A glutamine projects from a helix of the target, an acetyl-CoA dehydrogenase-like C-terminal domain-containing protein from Gammaproteobacteria, and meets both chains of an antibody Fv. Around it lies a mostly helical site of small alanines, acidic side chains and an arginine. Every effect described here rests on how a computed structure's interface is rated, so neither structures nor outcomes are measured.

Target sequence: MFADEIRHFTANASAELGEFTQPLNAAVDTLDELTAWLLDRAQGNPNEIGAASVEYLQVFGYTAYAYMWALMAKAAIGKATEDDFYAGKLGTARFYFARLLPRIHSLSASVKAGSESLYELDVAHF

Starting Fv: VH: QVQLVQSGAEVKKPGASVKVSCKASGYIFRFGYMHWVRQAPGQGLEWMGYIFPKSGEEKYNEKFKGKATMTSDTSASTAYMELSSLRSDDTAVYYCARKRSGGMYLHYWGQGTTVTVSS VL: DIVMTQSPSTLSASVGDRVTITCKASQSVYKYLAWYQQKPGKAPKLLISDTSSLQSGVPSRFSGSGSGTEFTLTISSLQPDDFATYFCQQAGNLFQTFGQGTKLEIK

Co-folded model of the target and the binder:
């Protein structure tokens, strides 16, 4: 499975890749938690899948791109000091992890908040 | 809110085994890594390893391979750490701990379980 | 493995003093360093994540700085409640390596 592949990569990566593999492992933790949260909520109400599916897919996409950039960083890190192409790839990977990947935090909050606001209403509150 | 509640203190003889439990609440247990940390009397903290309950994936500090076995029961939201062939230098406080969702650091800690190995 | 070395092992100071604890890593851990406080008989408490980010409820007198291999925890004006042992912990890889601890004793 996709998450298992990423966890295998991060568990076996060299320490020199830690700037990528640590936040990547955190991102896949977030994705797994959202997947389980959605599946548990959707068993009782399929509308929860529709309400959160865009934001969930965005978290999935950001995580998948983070994995691709971590693989590129692995290929580049030993070559970056002698080849501008690999230095450029490494710089782009660092940009992605610093500026784009953190967007999953707000998207994750949106997945949970949307479903909570729809389904936490209680007869006692009316 | 996340809570980790560990089993009580244990006194064991050398050569015995002990199984420490850590009951978790306040999060989806199967997707939370559970870490174990040892602290010998008057000493610092030693990371022992983790288990990922959904897959059963385990990772151990080299020092504790063959000594510690980490398992979990997802239906009971409980992680376990078993120490085998106990020696006096296994006397320590053992903590379960977990990261915050999507975090990298041990934010939530159990109260600790004292294991005393004496003849 | 990444080895974390703290200094000093023991630090004595008076209420109101500024104290600094140092943590050195055997190789770069980038910004991925945490500080924990532990009081006798209690579990460790996370104070600072990612070198300098204070956890909720941690007093602003605590601060962290550094990068790569060398990091500091600073308490700007020591209070009686700050008597404890402090640990650094690296997250530059999936191992959770701790420093050996610094015991802060208040005079």
């Amino acid at each position: 499975m996709f998450a298992d592949e990423i966890r295998h990569f991060t568990a076996n990566a060299s320490a020199e890749l830690g700037e990528f593999t640590q936040p990547l492992n955190a991102a896949v933790d977030t994705l797994d938690e959202l997947t389980a949260w959605l599946l548990d909520r959707a068993q009782g109400n399929p509308n929860e899948i529709g309400a959160a599916s865009v934001e969930y897919l965005q978290v999935f996409g950001y995580t998948a791109y983070a994995y691709m950039w971590a693989l590129m960083a692995k290929a580049a890190i030993g070559k970056a000091t002698e080849d501008d192409f690999y230095a450029g790839k490494l710089g782009t990977a660092r940009f992605y992890f610093a500026r784009l990947l953190p967007r999953i935090h707000s998207l994750s909050a949106s997945v949970k908040a949307g479903s909570e606001s729809l389904y936490e209403l209680d007869v006692a509150h009316f | 809110q996340v809570q980790l509640v560990q089993s009580g203190a244990e006194v064991k003889k050398p050569g015995a085994s002990v199984k420490v439990s850590c009951k978790a609440s306040g999060y989806i247990f199967r997707f939370g890594y559970m870490h174990w940390v040892r602290q010998a009397p008057g000493q610092g903290l030693e990371w022992m390893g983790y288990i990922f309950p959904k897959s059963g994936e385990e990772k151990y500090n080299e020092k504790f391979k063959g000594k510690a076995t980490m398992t979990s029961d997802t239906s009971a939201s409980t992680a376990y750490m078993e120490l085998s062939s106990l020696r006096s230098d296994d006397t320590a406080v053992y903590y379960c701990a977990r990261k915050r969702s999507g975090g990298m650091y041990l934010h939530y800690w159990g109260q600790g379980t004292t294991v005393t190995v004496s003849s | 493995d990444i080895v974390m070395t703290q200094s000093p092992s023991t630090l004595s100071a008076s209420v109101g003093d500024r104290v600094t604890i140092t943590c050195k890593a055997s190789q770069s851990v980038y910004k991925y360093l945490a500080w924990y406080q532990q009081k006798p008989g209690k579990a460790p408490k996370l104070l600072i994540s990612d070198t300098s980010s204070l956890q909720s409820g941690v007093p602003s007198r605590f601060s962290g700085s550094g990068s790569g291999t060398e990091f500091t925890l600073t308490i700007s004006s020591l209070q009686p409640d700050d008597f404890a042992t402090y640990f650094c912990q690296q997250a530059g890889n999936l191992f959770q390596t701790f420093g050996q601890g610094t015991k802060l004793e208040i005079k």

Numbering is sequential along each chain. Binder residues carry VH or VL, and residues without a chain label belong to the target. The glutamine is Q22, which initially hydrogen bonds to the CDR-L3 backbone and lies against VH M104 and VL Y32. Each trial is made from, and compared with, the parent sequence, meaning the best design so far.

Trial 1 makes VH F31W in CDR-H1, where the phenylalanine rests on D32 and A36. Predicted affinity decreases sharply, and no reliable binding mode emerges. The larger indole may not fit against this helix.

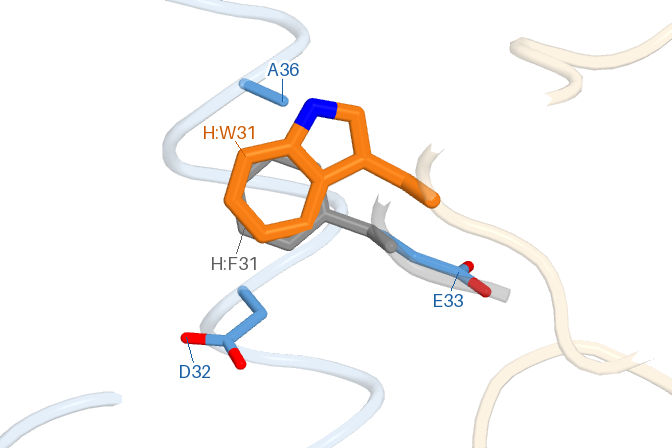
VH F31W beside D32, E33 and A36, with the old side chain gray, the new one orange and target residues blue. Throughout, dashed lines are the polar contacts of just the one model drawn; a bond that most other predictions lack is treated as absent in the text.

Trial 2 combines VL Y30R, VL A91I and VL N93S. The CDR-L1 tyrosine covers G18 and E19 and hydrogen bonds to the backbone of A15 and E16, while both CDR-L3 residues bond to Q22 through their backbones. The result is a large decrease in predicted affinity. The complex cannot be modelled with confidence, and no single mutation can be blamed.

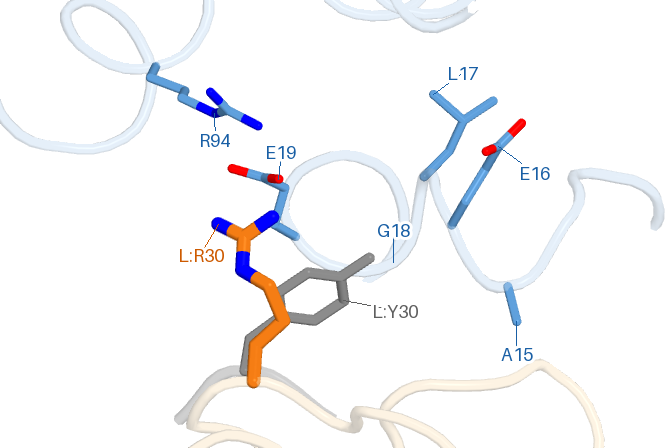
VL Y30R overlaid on the parent pose, near A15, E16, G18 and E19.

Trial 3 introduces VH E57R in CDR-H2 with VH S101R and VH G102L in CDR-H3. The glutamate grazes A11, the serine hydrogen bonds to E33, and the glycine brushes A26, D29 and T30. Predicted affinity decreases greatly, leaving the pose uncertain. Arginine might seem a natural partner for E33, but added bulk could outweigh any charge attraction.

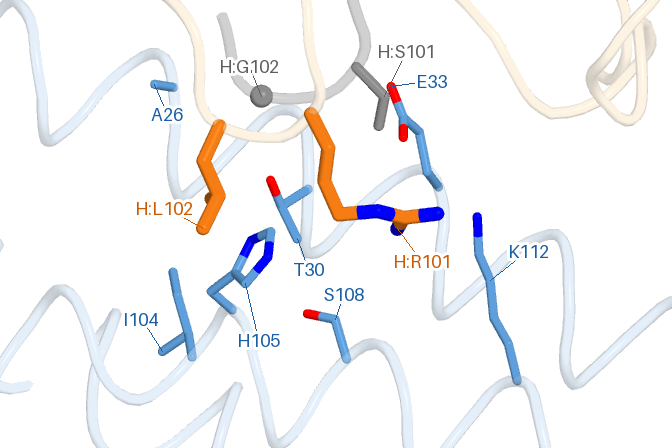
VH G102L and VH S101R with A26, T30, E33 and H105.

Trial 4 tests VH F31L, VH S101T and VL Y30L, replacing the ring on D32 and A36, the hydroxyl bonded to E33, and the ring over G18 and E19. A steep decrease in predicted affinity follows. There is no dependable structure to inspect, though losing either aromatic surface could contribute.

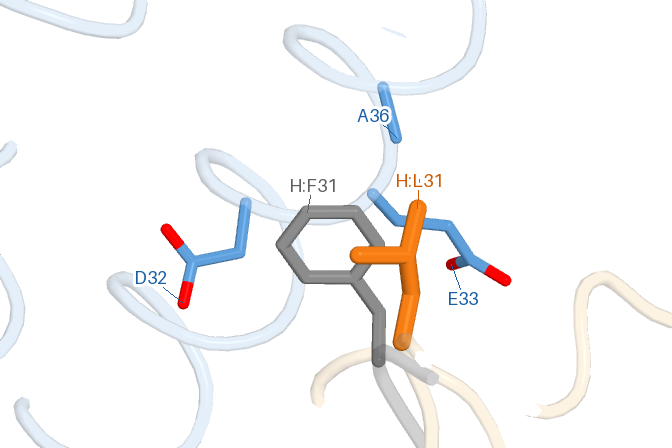
VH F31L overlaid on the parent pose, near D32, E33 and A36.

Trial 5 makes VH G102K alone, where CDR-H3 skims A26, D29 and T30. Predicted affinity decreases sharply, and the Fv finds no convincing placement. Together with the leucine in trial 3, this suggests that the loop has little room for a large side chain or needs glycine's backbone freedom.

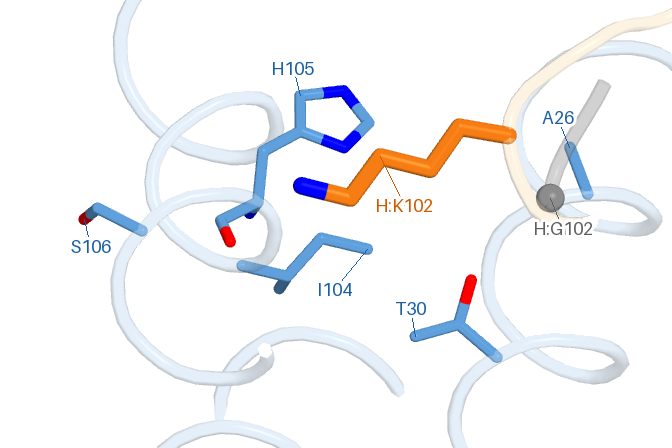
VH G102K overlaid on the parent pose, near A26, T30 and H105.

Trial 6 adds a hydroxyl through VH F52Y, on a CDR-H2 ring that lies against R7. Predicted affinity increases, and this variant becomes the parent sequence. The tyrosine keeps the packing and adds a hydrogen bond to R7. Nearby, VH Y33 gains a hydrogen bond to N25, VH K54 forms a salt bridge with D4, and VH K59 settles against A11. The hydroxyl probably gives the arginine a polar partner while helping to seat the neighbouring residues.

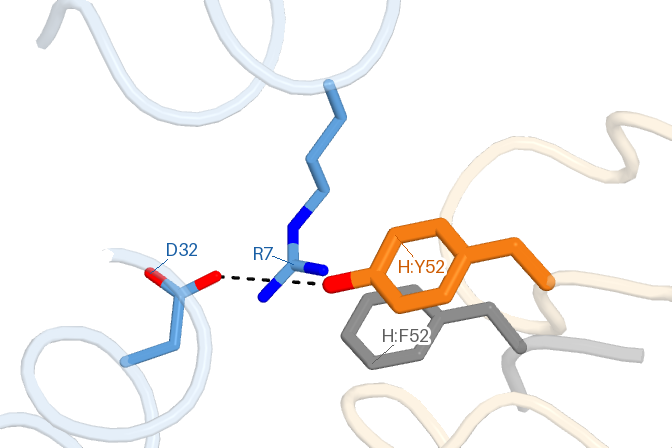
VH F52Y with R7 and D32.

Trial 7 makes VL N93L, at a residue whose backbone hydrogen bonds to Q22. Predicted affinity decreases greatly, with no trustworthy pose. A backbone contact does not explain this dependence on the side chain, but asparagine may help shape CDR-L3.

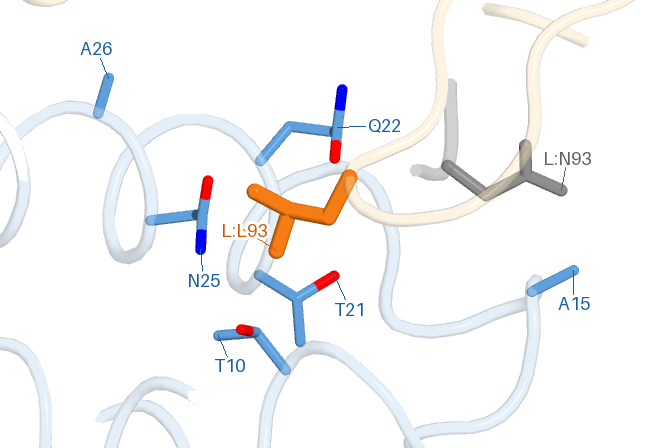
VL N93L overlaid on the parent pose, near A15, Q22 and N25.

Trial 8 joins VH Y50W, VH M104V and VL Y30N. VH Y50, in CDR-H2, only just reaches A11, and the CDR-H3 methionine lies across Q22 and P23. VL Y30 covers G18 and E19 and bonds to the E16 backbone. The combination brings a large decrease in predicted affinity and an unresolved binding mode. Short, branched valine may lack methionine's reach, although its effect is not isolated.

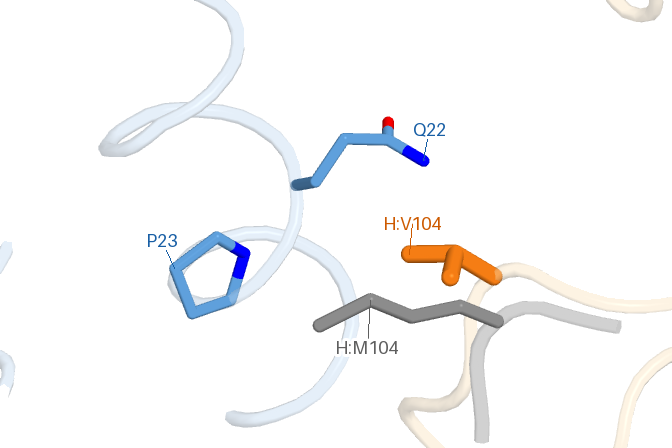
VH M104V overlaid on the parent pose, near Q22 and P23.

Trial 9 makes VL Y30H, exchanging the ring that contacts E16, G18 and E19. Predicted affinity is essentially unchanged, so the parent sequence keeps tyrosine. Histidine retains only the packing against E19, while VL N93 gains contact with A15 and VL Y32 loses contact with Q22. A smaller aromatic ring seems sufficient, and the bond to E16 appears dispensable.

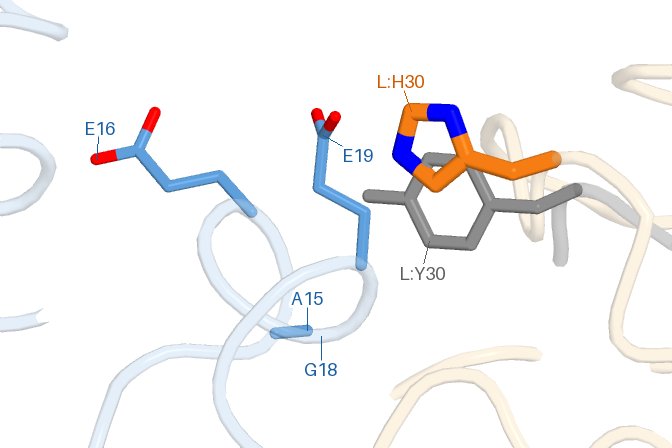
VL Y30H with A15, E16, G18 and E19.

Trial 10 combines VH K54N and VH K59T in CDR-H2 with VL Y32Q in CDR-L1. The first lysine pairs with D4, the second touches A11 and hydrogen bonds to N12, and the tyrosine rests on Q22 and P23. Predicted affinity decreases steeply, and the new contacts cannot be assigned. Loss of the salt bridge, of lysine's reach or of the ring could each matter.

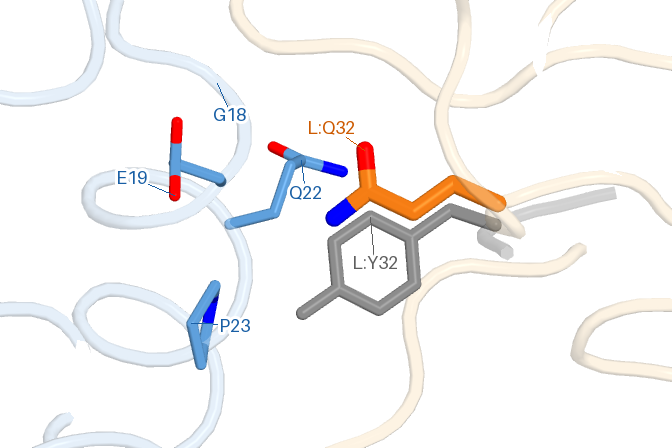
VL Y32Q overlaid on the parent pose, near E19, Q22 and P23.

Trial 11 makes VL Y30G, removing the side chain that meets E16, G18 and E19. Predicted affinity decreases. Glycine makes no lasting contact, VL Y32 leaves Q22, and VL L94 loses both its packing against A11 and its backbone bond to Q22. Compared with histidine, this suggests that a ring here supports the surrounding VL contacts.

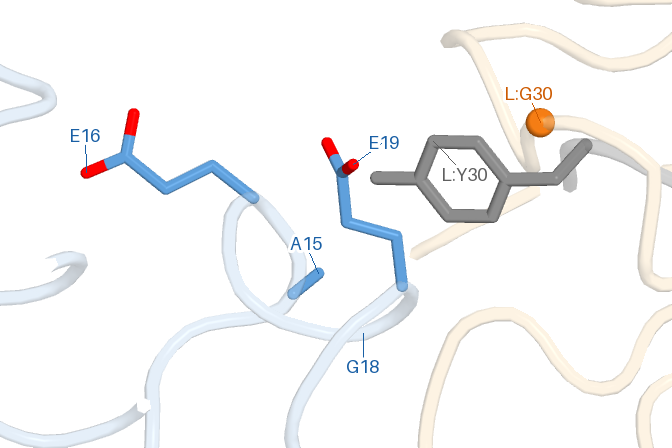
VL Y30G with A15, E16, G18 and E19.

Trial 12 applies VH Y52P to the tyrosine that lies against R7 and hydrogen bonds to it. The outcome is a decrease in predicted affinity. Proline has no steady hold on the target, and the neighbouring contacts gained in trial 6 disappear, although the VH G102 backbone gains a bond to T30. Across phenylalanine, tyrosine and proline, R7 appears to favor a ring, preferably one bearing a hydroxyl.

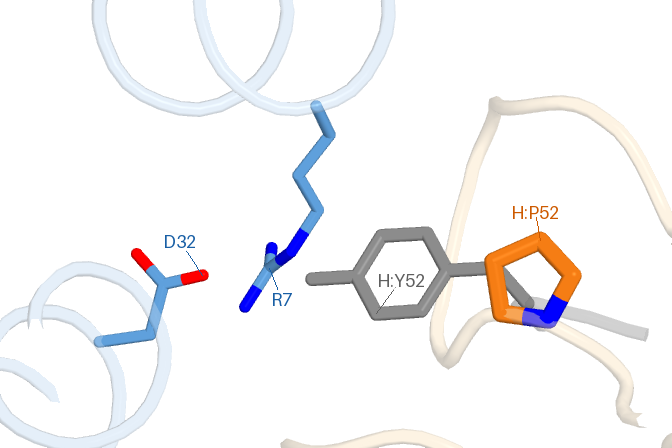
VH Y52P with R7 and D32.

Trial 13 tests VH E57Q, VH S101K and VL N93Y. The glutamate lightly touches R7, H8, A11 and N12, the serine sits against and bonds to E33, and the asparagine backbone bonds to Q22. Predicted affinity decreases sharply, without a credible pose. As in trial 3, a long cation facing E33 comes with a poor result, but trial 7 makes the VL substitution just as suspect.

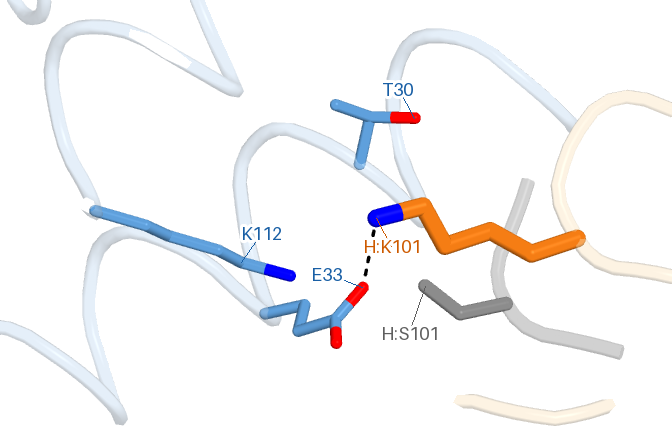
VH S101K with T30, E33 and K112.

Trial 14 makes VH M104R, where methionine spans Q22 and P23. There is a large decrease in predicted affinity, and the Fv's position becomes uncertain. This spot probably suits a flexible nonpolar chain, since burying a charge without a close partner is costly.

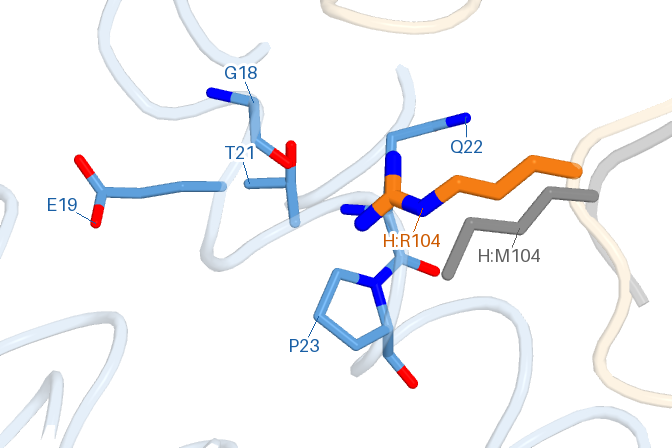
VH M104R overlaid on the parent pose, near E19, Q22 and P23.

Trial 15 makes VL L94P in CDR-L3. The leucine contacts T10, A11, Q22 and N25, and its backbone bonds to Q22. Predicted affinity holds about level, and the parent sequence is retained. Proline only grazes Q22, and the Fv shifts: VH Y52 leaves R7, VH Y33 trades its N25 bond for packing against D29, VH I28 meets D40, and VH R98 forms a salt bridge with E33. The new contacts apparently offset the losses, so similar outcomes can conceal different interfaces.

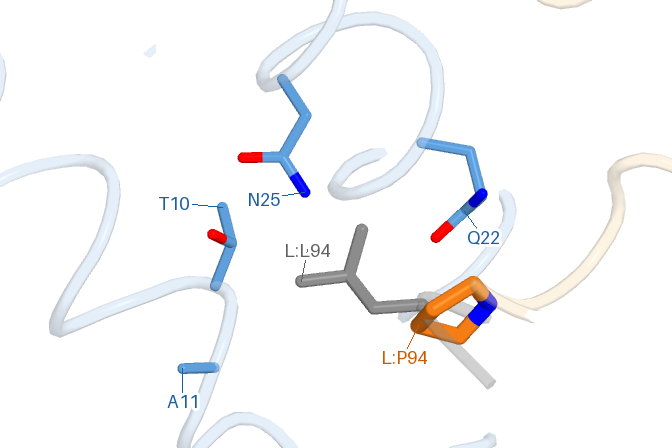
VL L94P with T10, A11, Q22 and N25.

Trial 16 combines VH F31L, VH S101T and VL Y32F. The phenylalanine rests on D32 and A36, the serine engages E33, and the tyrosine lies on Q22 and P23. Predicted affinity increases greatly, and all three mutations are carried forward. Leucine keeps the D32 contact, threonine preserves the E33 interactions while also packing against D29, and the new phenylalanine covers E19 and P23. VL L94 loses its contacts with A11 and N25 and its bond to Q22.

Threonine's extra methyl may improve the fit, and VL position 32 may need only a ring, but no mutation is isolated. Both VH mutations also appear in trial 4, there with VL Y30L and without VH F52Y or VL Y32F. A poor combination therefore does not rule out its individual members.

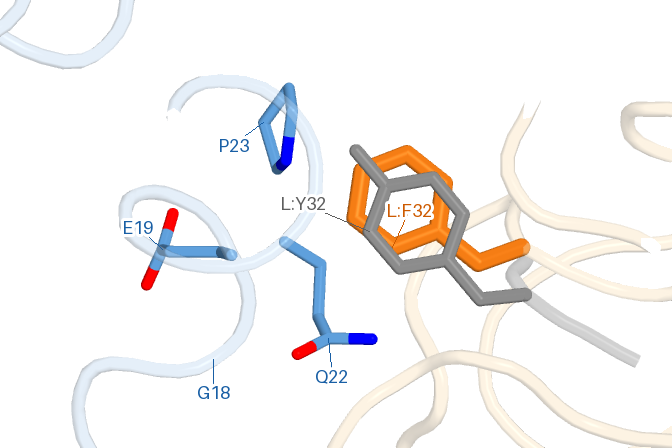
VL Y32F with G18, E19, Q22 and P23.

The best design overall comes from trial 16 and carries VH F31L, VH F52Y, VH S101T and VL Y32F. Its predicted affinity is far above that of the starting Fv, and its interface is modelled with moderate confidence.

Final Fv: VH: QVQLVQSGAEVKKPGASVKVSCKASGYIFRLGYMHWVRQAPGQGLEWMGYIYPKSGEEKYNEKFKGKATMTSDTSASTAYMELSSLRSDDTAVYYCARKRTGGMYLHYWGQGTTVTVSS VL: DIVMTQSPSTLSASVGDRVTITCKASQSVYKFLAWYQQKPGKAPKLLISDTSSLQSGVPSRFSGSGSGTEFTLTISSLQPDDFATYFCQQAGNLFQTFGQGTKLEIK

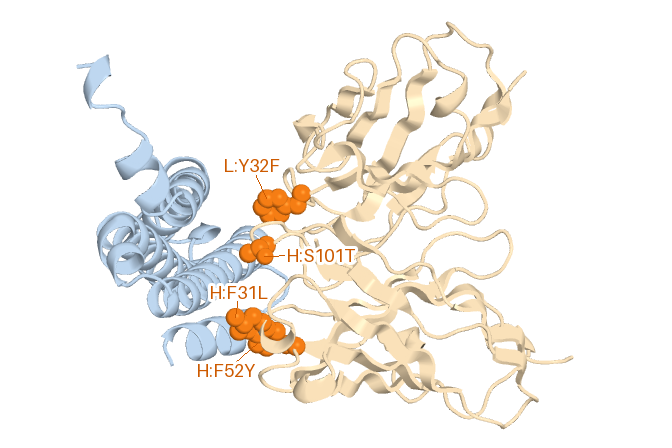
The final complex, with the target pale blue, the binder pale orange and side chains that differ from the start as orange spheres.

For this target, the predictions favor rings and flexible nonpolar chains laid against the helices, supported by well-placed polar groups. Around R7, they favor tyrosine at VH 52, accompanied by VH Y33 bonding to R7 and N25, VH K54 pairing with D4, and VH K59 meeting A11. Along D29, D32 and E33, they favor a small hydroxyl residue at VH 101, glycine at VH 102, and leucine or phenylalanine at VH 31. Around E19, Q22 and P23, they favor aromatic rings at VL 30 and VL 32, methionine at VH 104 and asparagine at VL 93.

Single mutations argue against tryptophan at VH 31, proline at VH 52, lysine at VH 102, arginine at VH 104, glycine at VL 30 and leucine at VL 93. Although the site is acidic, every variant that adds positive charge to CDR-H3 has much lower predicted affinity, so close fit appears to matter more there than opposite charge.